The target is phosphopantetheine adenylyltransferase from Actinomycetaceae.

Target sequence: MTCALIAGSFDPITLGHLDLVMRASRFSEDIVVAVGMNSAKNYRFTHDQRLHMVQAVLAHFPKVRVMRMDTTLLECALEVGADVVVKGVRTGADLDWELVQATVNRDFGDIETLLMPTRPELAIVSSSLVRELLTQGMDISRYVPAAIIPLMTDNEASEKRPTLK

Starting nanobody, numbered sequentially along the chain: QVQLQESGGGLVQAGGSLRLSCAASGNTYILYVLGWYRQAPGKEREFVAAISRDGKTLYADSVKGRFTISRDNAKNTVYLQMNSLKPEDTAVYYCASIEYPYWGQGTQVTVSS

Structure prediction before any mutation:
């Protein structure tokens, strides 16, 4: 039985992430989705918010475990007993970066990396796009799982009511 | 917050040596694999070397035998000893967390012929 690790910031989780998890479930019976904390990044949503959104989308899938990742990717993979790290790939430009990480995973942790080509219809879907649309007050419903929409507007308006519709 | 600060760059003649330092601060336990990338003018950023917390190393073929990466975990500092420098080593050198592609500001290395 293969244990697959899918790690990311999920700021926020998108339909692209959901598709990746669902496709991984076709070959793995144990999928760990790890929500990362990288203090060097500027996140739109707090770690607890991102974890909650991922849980709202994925926690009811029987093959999926959602967890907080407070460690590095490699340390997390070793701790959960992952056999493979699964990543989505959009372009050849991203591949050079991913090959270095895959080599590090194998040489330093004996962890394999599987790269999954993104479906063409989801190629534009990214957390960066969603964050940009939110900044501009634009509709994001085409890019994210419906379950997280109420969670985003509630958190965005912590002291004030959201203007998003 | 993690900060990566490079130092030690400069101008050196071909055949010479430089030692780069990268001081890491903040949440340092997430810094399991640290390393160096470089970017020459008009070229894409390329991998140079990496080192894990427990001392495993990986080098790009272009620098093997000339560069040595080392790490002082107590100081959260990574070093790149660059020997037998060539003009093609001229670049901005960036310290990076390899597992999370975060970059420092970079330090210029210029190797004159």
């Amino acid at each position: 039985m293969t244990c697959a690790l899918i790690a990311g910031s999920f700021d926020p989780i998108t339909l692209g992430h959901l598709d990746l998890v669902m496709r991984a479930s076709r070959f793995s019976e144990d999928i760990v989705v790890a929500v990362g904390m990288n203090s060097a990044k500027n996140y739109r949503f707090t770690h607890d918010q991102r974890l909650h959104m991922v849980q709202a989308v994925l926690a009811h899938f029987p093959k999926v475990r959602v967890m907080r990742m407070d460690t590095t990717l490699l340390e997390c993979a070793l701790e959960v007993g992952a056999d493979v790290v699964v990543k989505g790939v959009r372009t050849g430009a991203d591949l050079d970066w991913e090959l270095v990480q895959a080599t590090v995973n194998r040489d330093f942790g004996d962890i394999e990396t599987l790269l999954m080509p993104t479906r063409p219809e989801l190629a534009i879907v990214s957390s960066s796009l969603v964050r940009e649309l939110l900044t501009q007050g634009m509709d994001i419903s085409r890019y994210v799982p419906a379950a997280i929409i109420p969670l985003m507007t509630d958190n965005e308006a912590s002291e004030k009511r959201p203007t998003l519709k | 917050q993690v900060q990566l600060q490079e130092s030690g760059g400069g101008l050196v003649q071909a055949g010479g040596s430089l030692r780069l330092s990268c001081a890491a601060s903040g949440n340092t336990y997430i810094l399991y694999v640290l390393g160096w990338y470089r970017q020459a003018p008009g070229k894409e950023r390329e991998f140079v070397a990496a080192i894990s917390r427990d001392g495993k190393t990986l080098y790009a073929d272009s620098v093997k035998g000339r560069f040595t990466i080392s790490r002082d975990n107590a100081k959260n500092t990574v070093y790149l000893q660059m020997n037998s420098l060539k003009p093609e080593d001229t670049a901005v050198y960036y310290c990076a967390s390899i597992e999370y592609p975060y970059w420092g500001q970079g330090t210029q290395v210029t190797v004159s012929s």

All structures and outcomes here were computed by a predictive model, and none was measured in an assay.

## Step 1: Ile30Phe + Tyr102Phe

Ile30Phe + Tyr102Phe left predicted affinity about level with the starting design, which remained the current lead. In CDR1, Phe30 only grazed the target's loops, as isoleucine had. In CDR3, Phe102 lay against target Ala40 just as tyrosine did, suggesting that the ring sufficed for this contact.

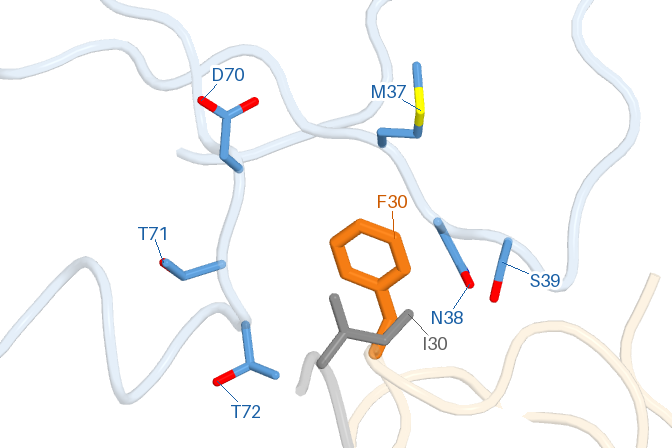
Ile30Phe near target Asn38, Asp70 and Thr72, with the old side chain gray, the new one orange and target residues blue. These views use one predicted model apiece and draw its polar contacts as dashes; the text follows the consensus of the predictions, so the two can differ.

## Step 2: Tyr32Arg + Ser52Leu

Tyr32Arg + Ser52Leu scored far below the current lead. Tyr32 in CDR1 had rested against target Thr72, Leu74 and Glu75, and Ser52 in CDR2 against target Phe108. The model could not place the variant reliably. Losing the ring or crowding Phe108 might have been responsible.

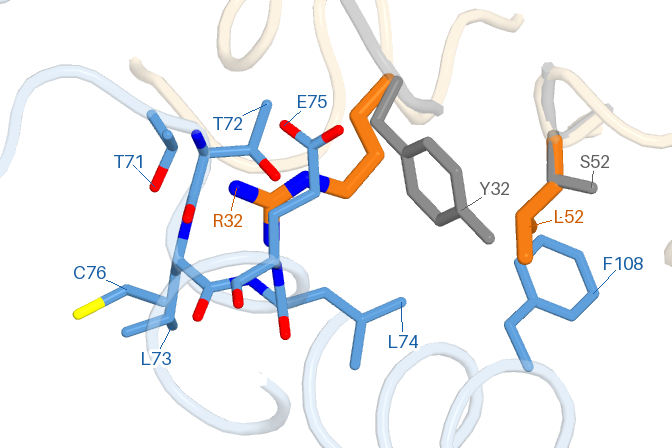
Tyr32Arg + Ser52Leu laid onto the earlier pose, near target Leu74, Glu75 and Phe108.

## Step 3: Leu58Ile

With Leu58Ile, predicted affinity decreased. Leu58 in CDR2 had met the helical target residues Thr103 and Phe108, and the variant's placement was uncertain. Isoleucine is equally hydrophobic but branches nearer the backbone, so shape probably mattered.

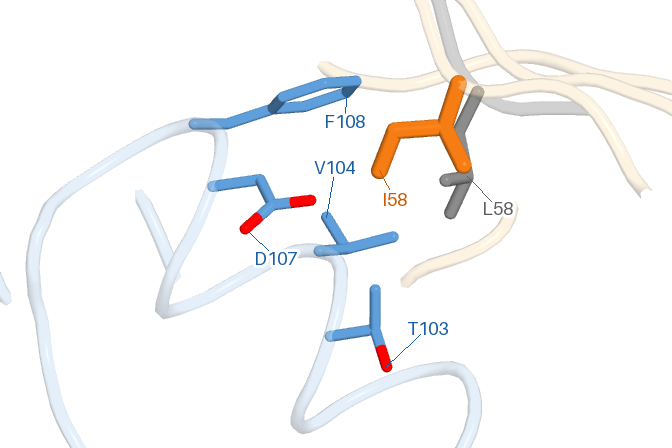
Leu58Ile beside target Thr103 and Phe108.

## Step 4: Tyr100Glu

Tyr100Glu increased predicted affinity and became the current lead. Tyr100 in CDR3 had contacted target Met69 and Thr72 and hydrogen-bonded to the backbone of target Thr71. Glutamate gave these up and lay against target Asn38, while binder Tyr29 gained contact with target Thr72. A flexible, polar side chain may have suited these polar loops better than a bulky ring.

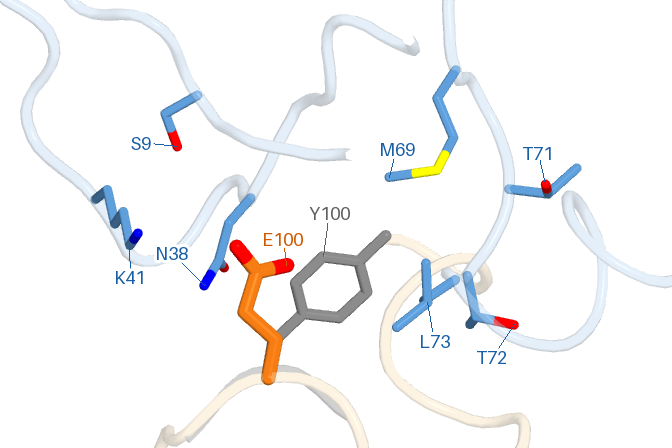
Tyr100Glu among target Asn38, Met69, Thr71 and Thr72.

## Step 5: Glu99Arg

Glu99Arg made the nanobody far less likely to bind, by the model. Glu99 in CDR3 had touched target Leu74 and hydrogen-bonded to its backbone, and no dependable pose emerged for the variant. Arginine cannot accept that hydrogen bond, and its longer side chain may have lacked room in this design.

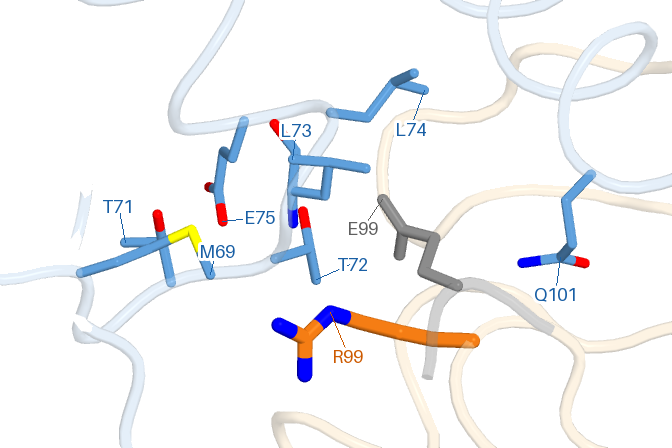
Glu99Arg near target Thr72, Leu74 and Gln101.

## Step 6: Ser52Leu + Arg53Lys

Predicted affinity fell sharply with Ser52Leu + Arg53Lys. In CDR2, Ser52 had touched target Phe108 and Arg53 had formed a salt bridge with target Glu75. The model found no convincing arrangement for the variant. Lysine kept the charge, and Ser52Leu was shared with step 2, so the bulkier leucine was the likelier cause, though it was never tried alone.

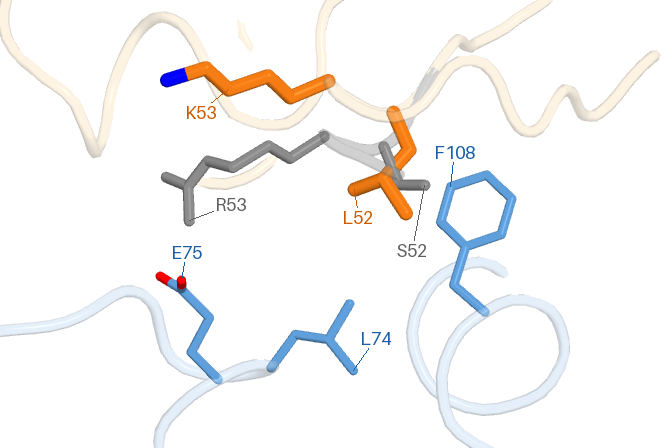
Ser52Leu + Arg53Lys near target Glu75 and Phe108.

## Step 7: Pro101Arg

Pro101Arg scored above the current lead and replaced it. This CDR3 position kept its contact with target Trp97 and added a salt bridge to target Asp94, although binder Tyr29 lost touch with target Asn38 and Thr72. Arginine probably helped because its long chain can lie along an aromatic ring while its charged tip reaches an acid.

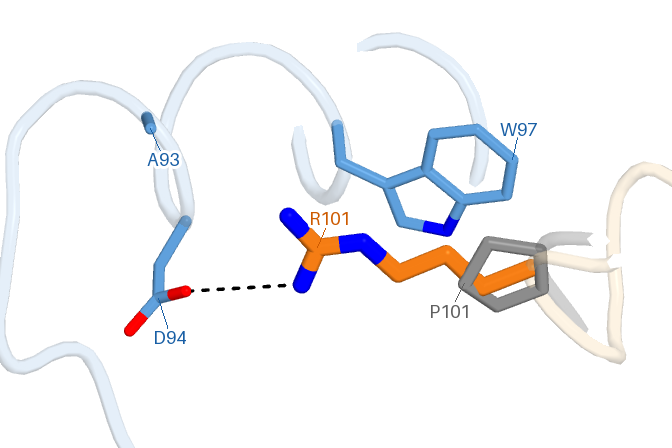
Pro101Arg with target Asp94 and Trp97.

## Step 8: Val33Met

Val33Met caused a large decrease in predicted affinity. Methionine at this CDR1 position touched target Val104 and Phe108, as valine had. Elsewhere, the backbone of binder Ile98 gained a hydrogen bond to target Trp97, but binder Tyr32 and Arg53 lost target Glu75, and binder Glu99 lost its hydrogen bond to target Thr72. The longer side chain may have displaced its neighbors.

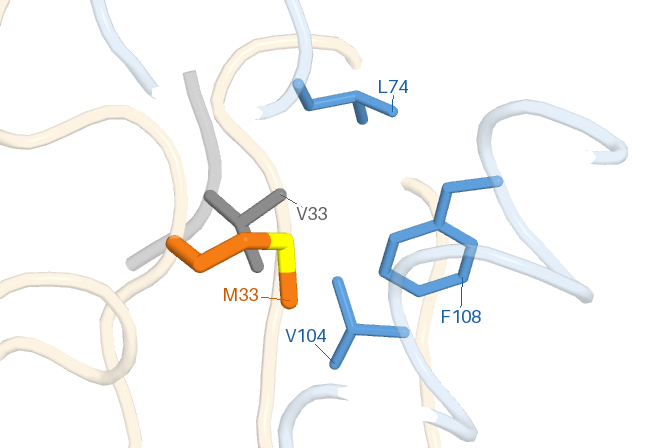
Val33Met facing target Val104 and Phe108.

## Step 9: Tyr29Met

Tyr29Met made no clear difference to predicted affinity and was not kept. In the current lead, Tyr29 in CDR1 had no consistent target contact, and methionine only brushed target Thr72. Binder Glu99 lost contacts with target Thr72 and Gln101 at no evident cost.

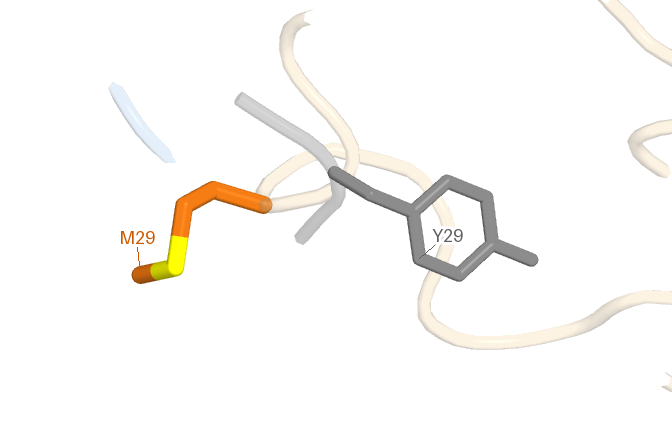
Tyr29Met, with no target residue close enough to be drawn.

## Step 10: Tyr32Ala + Glu99Arg

Tyr32Ala + Glu99Arg made binding more likely, by the model, and the variant became the current lead. Alanine gave up the tyrosine's contacts with target Leu74 and Glu75. Position 99 left target Thr72 and Leu74, with arginine hydrogen-bonding to target Gln101 and Asn105 and lying against target Val104. The backbone of binder Ile98 also bonded to target Gln101. Several contacts went, including the salt bridge from binder Arg53 to target Glu75.

Glu99Arg alone had scored far lower in step 5, so removing the ring at 32 may have made room for it. That remained an inference, since Tyr32Ala was never isolated and Pro101Arg had arrived in between.

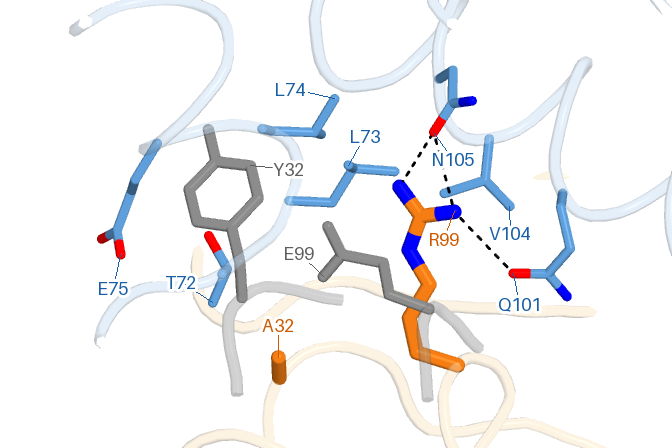
Tyr32Ala + Glu99Arg near target Leu74, Glu75, Gln101 and Asn105.

## Step 11: Leu58Ile + Arg101Val

Leu58Ile + Arg101Val scored below the current lead. Ile58 kept target Thr103 and Phe108 and added target Val104 and Asp107, while Val101 still met target Trp97. The contacts did not explain the decrease. Leu58Ile had lowered predicted affinity in step 3, so the valine was not necessarily at fault.

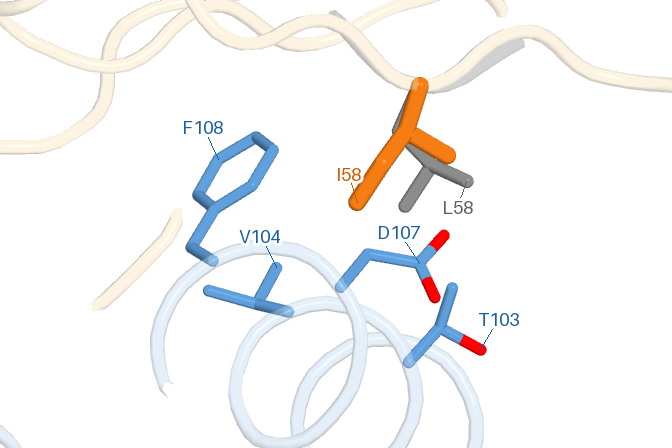
Leu58Ile with target Thr103, Val104, Asp107 and Phe108.

## Step 12: Val33His

With Val33His, the nanobody was much less likely to bind, by the model. Histidine retained the contact with target Phe108, but binder Arg99 lost target Val104. A larger, more polar ring probably fitted this hydrophobic patch less well than valine.

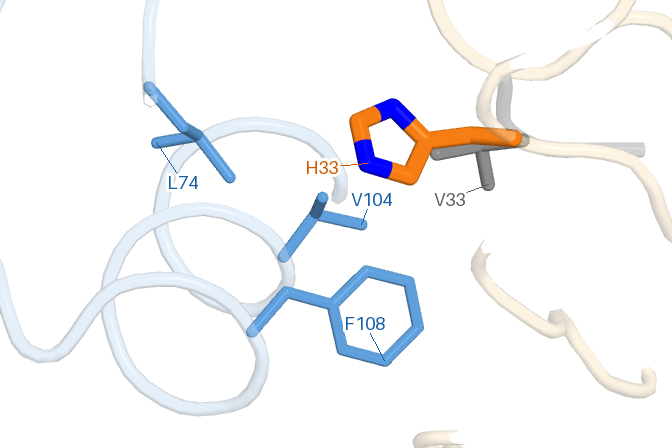
Val33His near target Val104 and Phe108.

## Step 13: Lys56Tyr

Predicted affinity decreased steeply with Lys56Tyr. Both side chains at this CDR2 position touched target Phe108, so the contacts offered no explanation. The lost positive charge may have mattered near target Asp107, although no salt bridge had been modelled there.

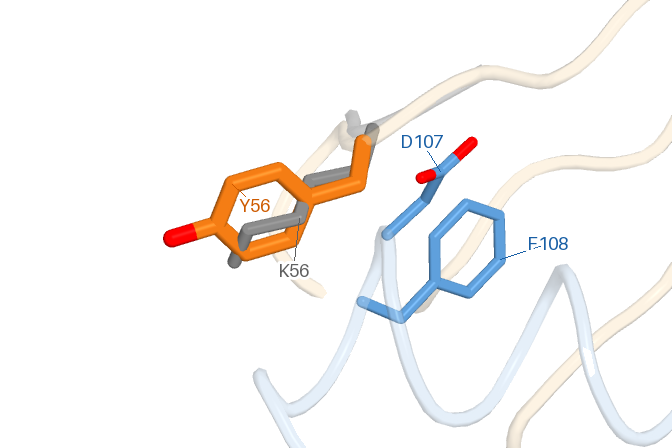
Lys56Tyr beside target Asp107 and Phe108.

## Step 14: Val33Arg

Val33Arg scored well below the current lead, by a wide margin. Valine had sat against target Phe108, whereas the variant could not be positioned with confidence. A long, charged side chain was presumably hard to accommodate on that nonpolar surface.

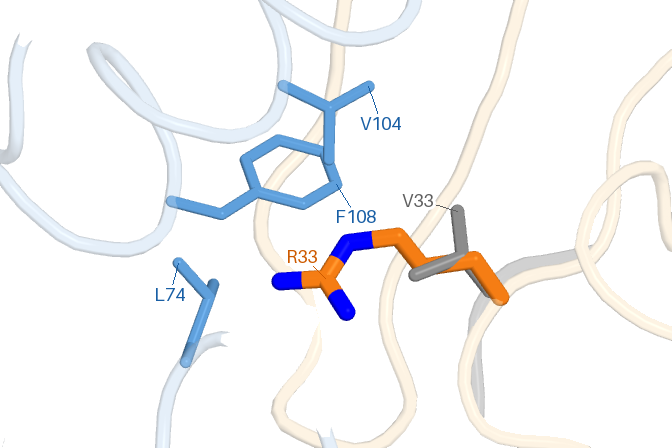
Val33Arg laid onto the earlier pose, near target Leu74, Val104 and Phe108.

## Step 15: Val33Pro

Val33Pro greatly decreased predicted affinity. Valine's contact with target Phe108 gave way to an uncertain pose. Proline is small and nonpolar, so bulk and polarity could not explain every loss at this position. It restricts the backbone and removes an amide hydrogen, suggesting that valine's backbone geometry mattered along with its shape.

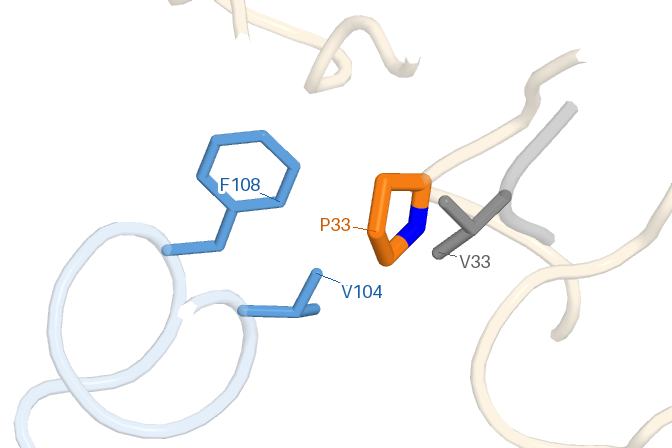
Val33Pro near target Val104 and Phe108.

## Step 16: Arg99Asn

Arg99Asn lowered predicted affinity and was not kept. Arginine had hydrogen-bonded to target Gln101 and Asn105 and touched target Val104, whereas asparagine only skimmed target Trp97 and Gln101. It can also donate hydrogen bonds, but was probably too short to make these.

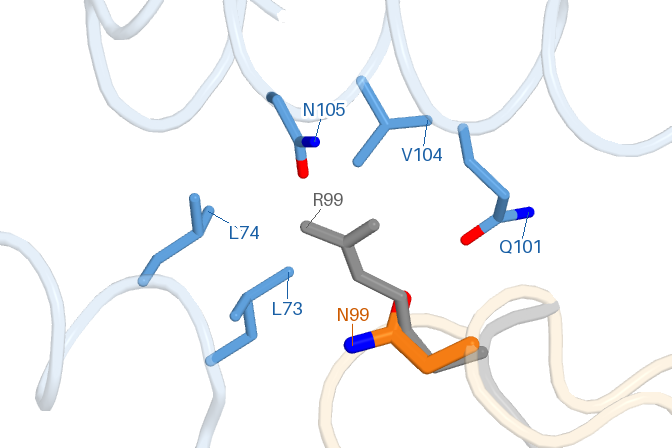
Arg99Asn near target Gln101, Val104 and Asn105.

## The resulting design

The best design came from step 10 and carried Tyr32Ala + Glu99Arg + Tyr100Glu + Pro101Arg. It scored far above the start, and its predicted interface was moderately confident.

Final sequence: QVQLQESGGGLVQAGGSLRLSCAASGNTYILAVLGWYRQAPGKEREFVAAISRDGKTLYADSVKGRFTISRDNAKNTVYLQMNSLKPEDTAVYYCASIRERYWGQGTQVTVSS

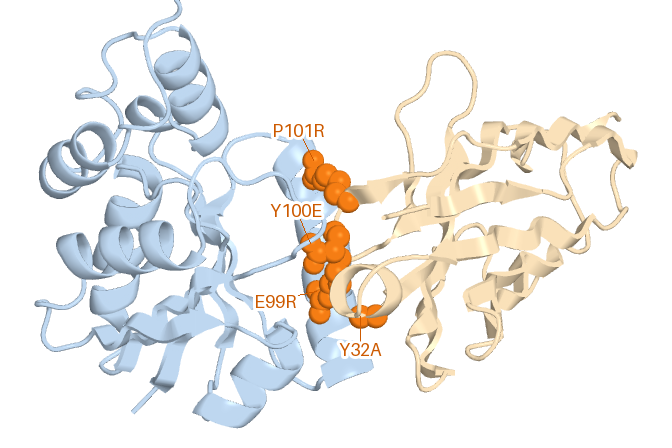
The whole final complex, with the target pale blue, the binder pale orange and side chains that differ from the start as orange spheres.

## What the predictions favored

The predictions favored keeping binder Val33, Ser52, Lys56 and Leu58 around target Phe108. Position 33 appeared to need a compact, branched, nonpolar side chain. Lysine was preferred to tyrosine at 56 and leucine to isoleucine at 58, while the case for a small residue at 52 rested on paired mutations.

In CDR3, they favored long polar side chains. Arg99 reached target Gln101 and Asn105, Glu100 hydrogen-bonded to target Asn38 in the final model, and Arg101 lay against target Trp97, though its salt bridge to target Asp94 did not persist. Binder positions 29, 30 and 102 tolerated the mutations tried.

The changes to avoid, by the model, were replacing binder Val33, adding bulk around target Phe108, and shortening binder Arg99 to asparagine. Arginine at 99 was itself favored only in a design that also carried Ala32 and Arg101.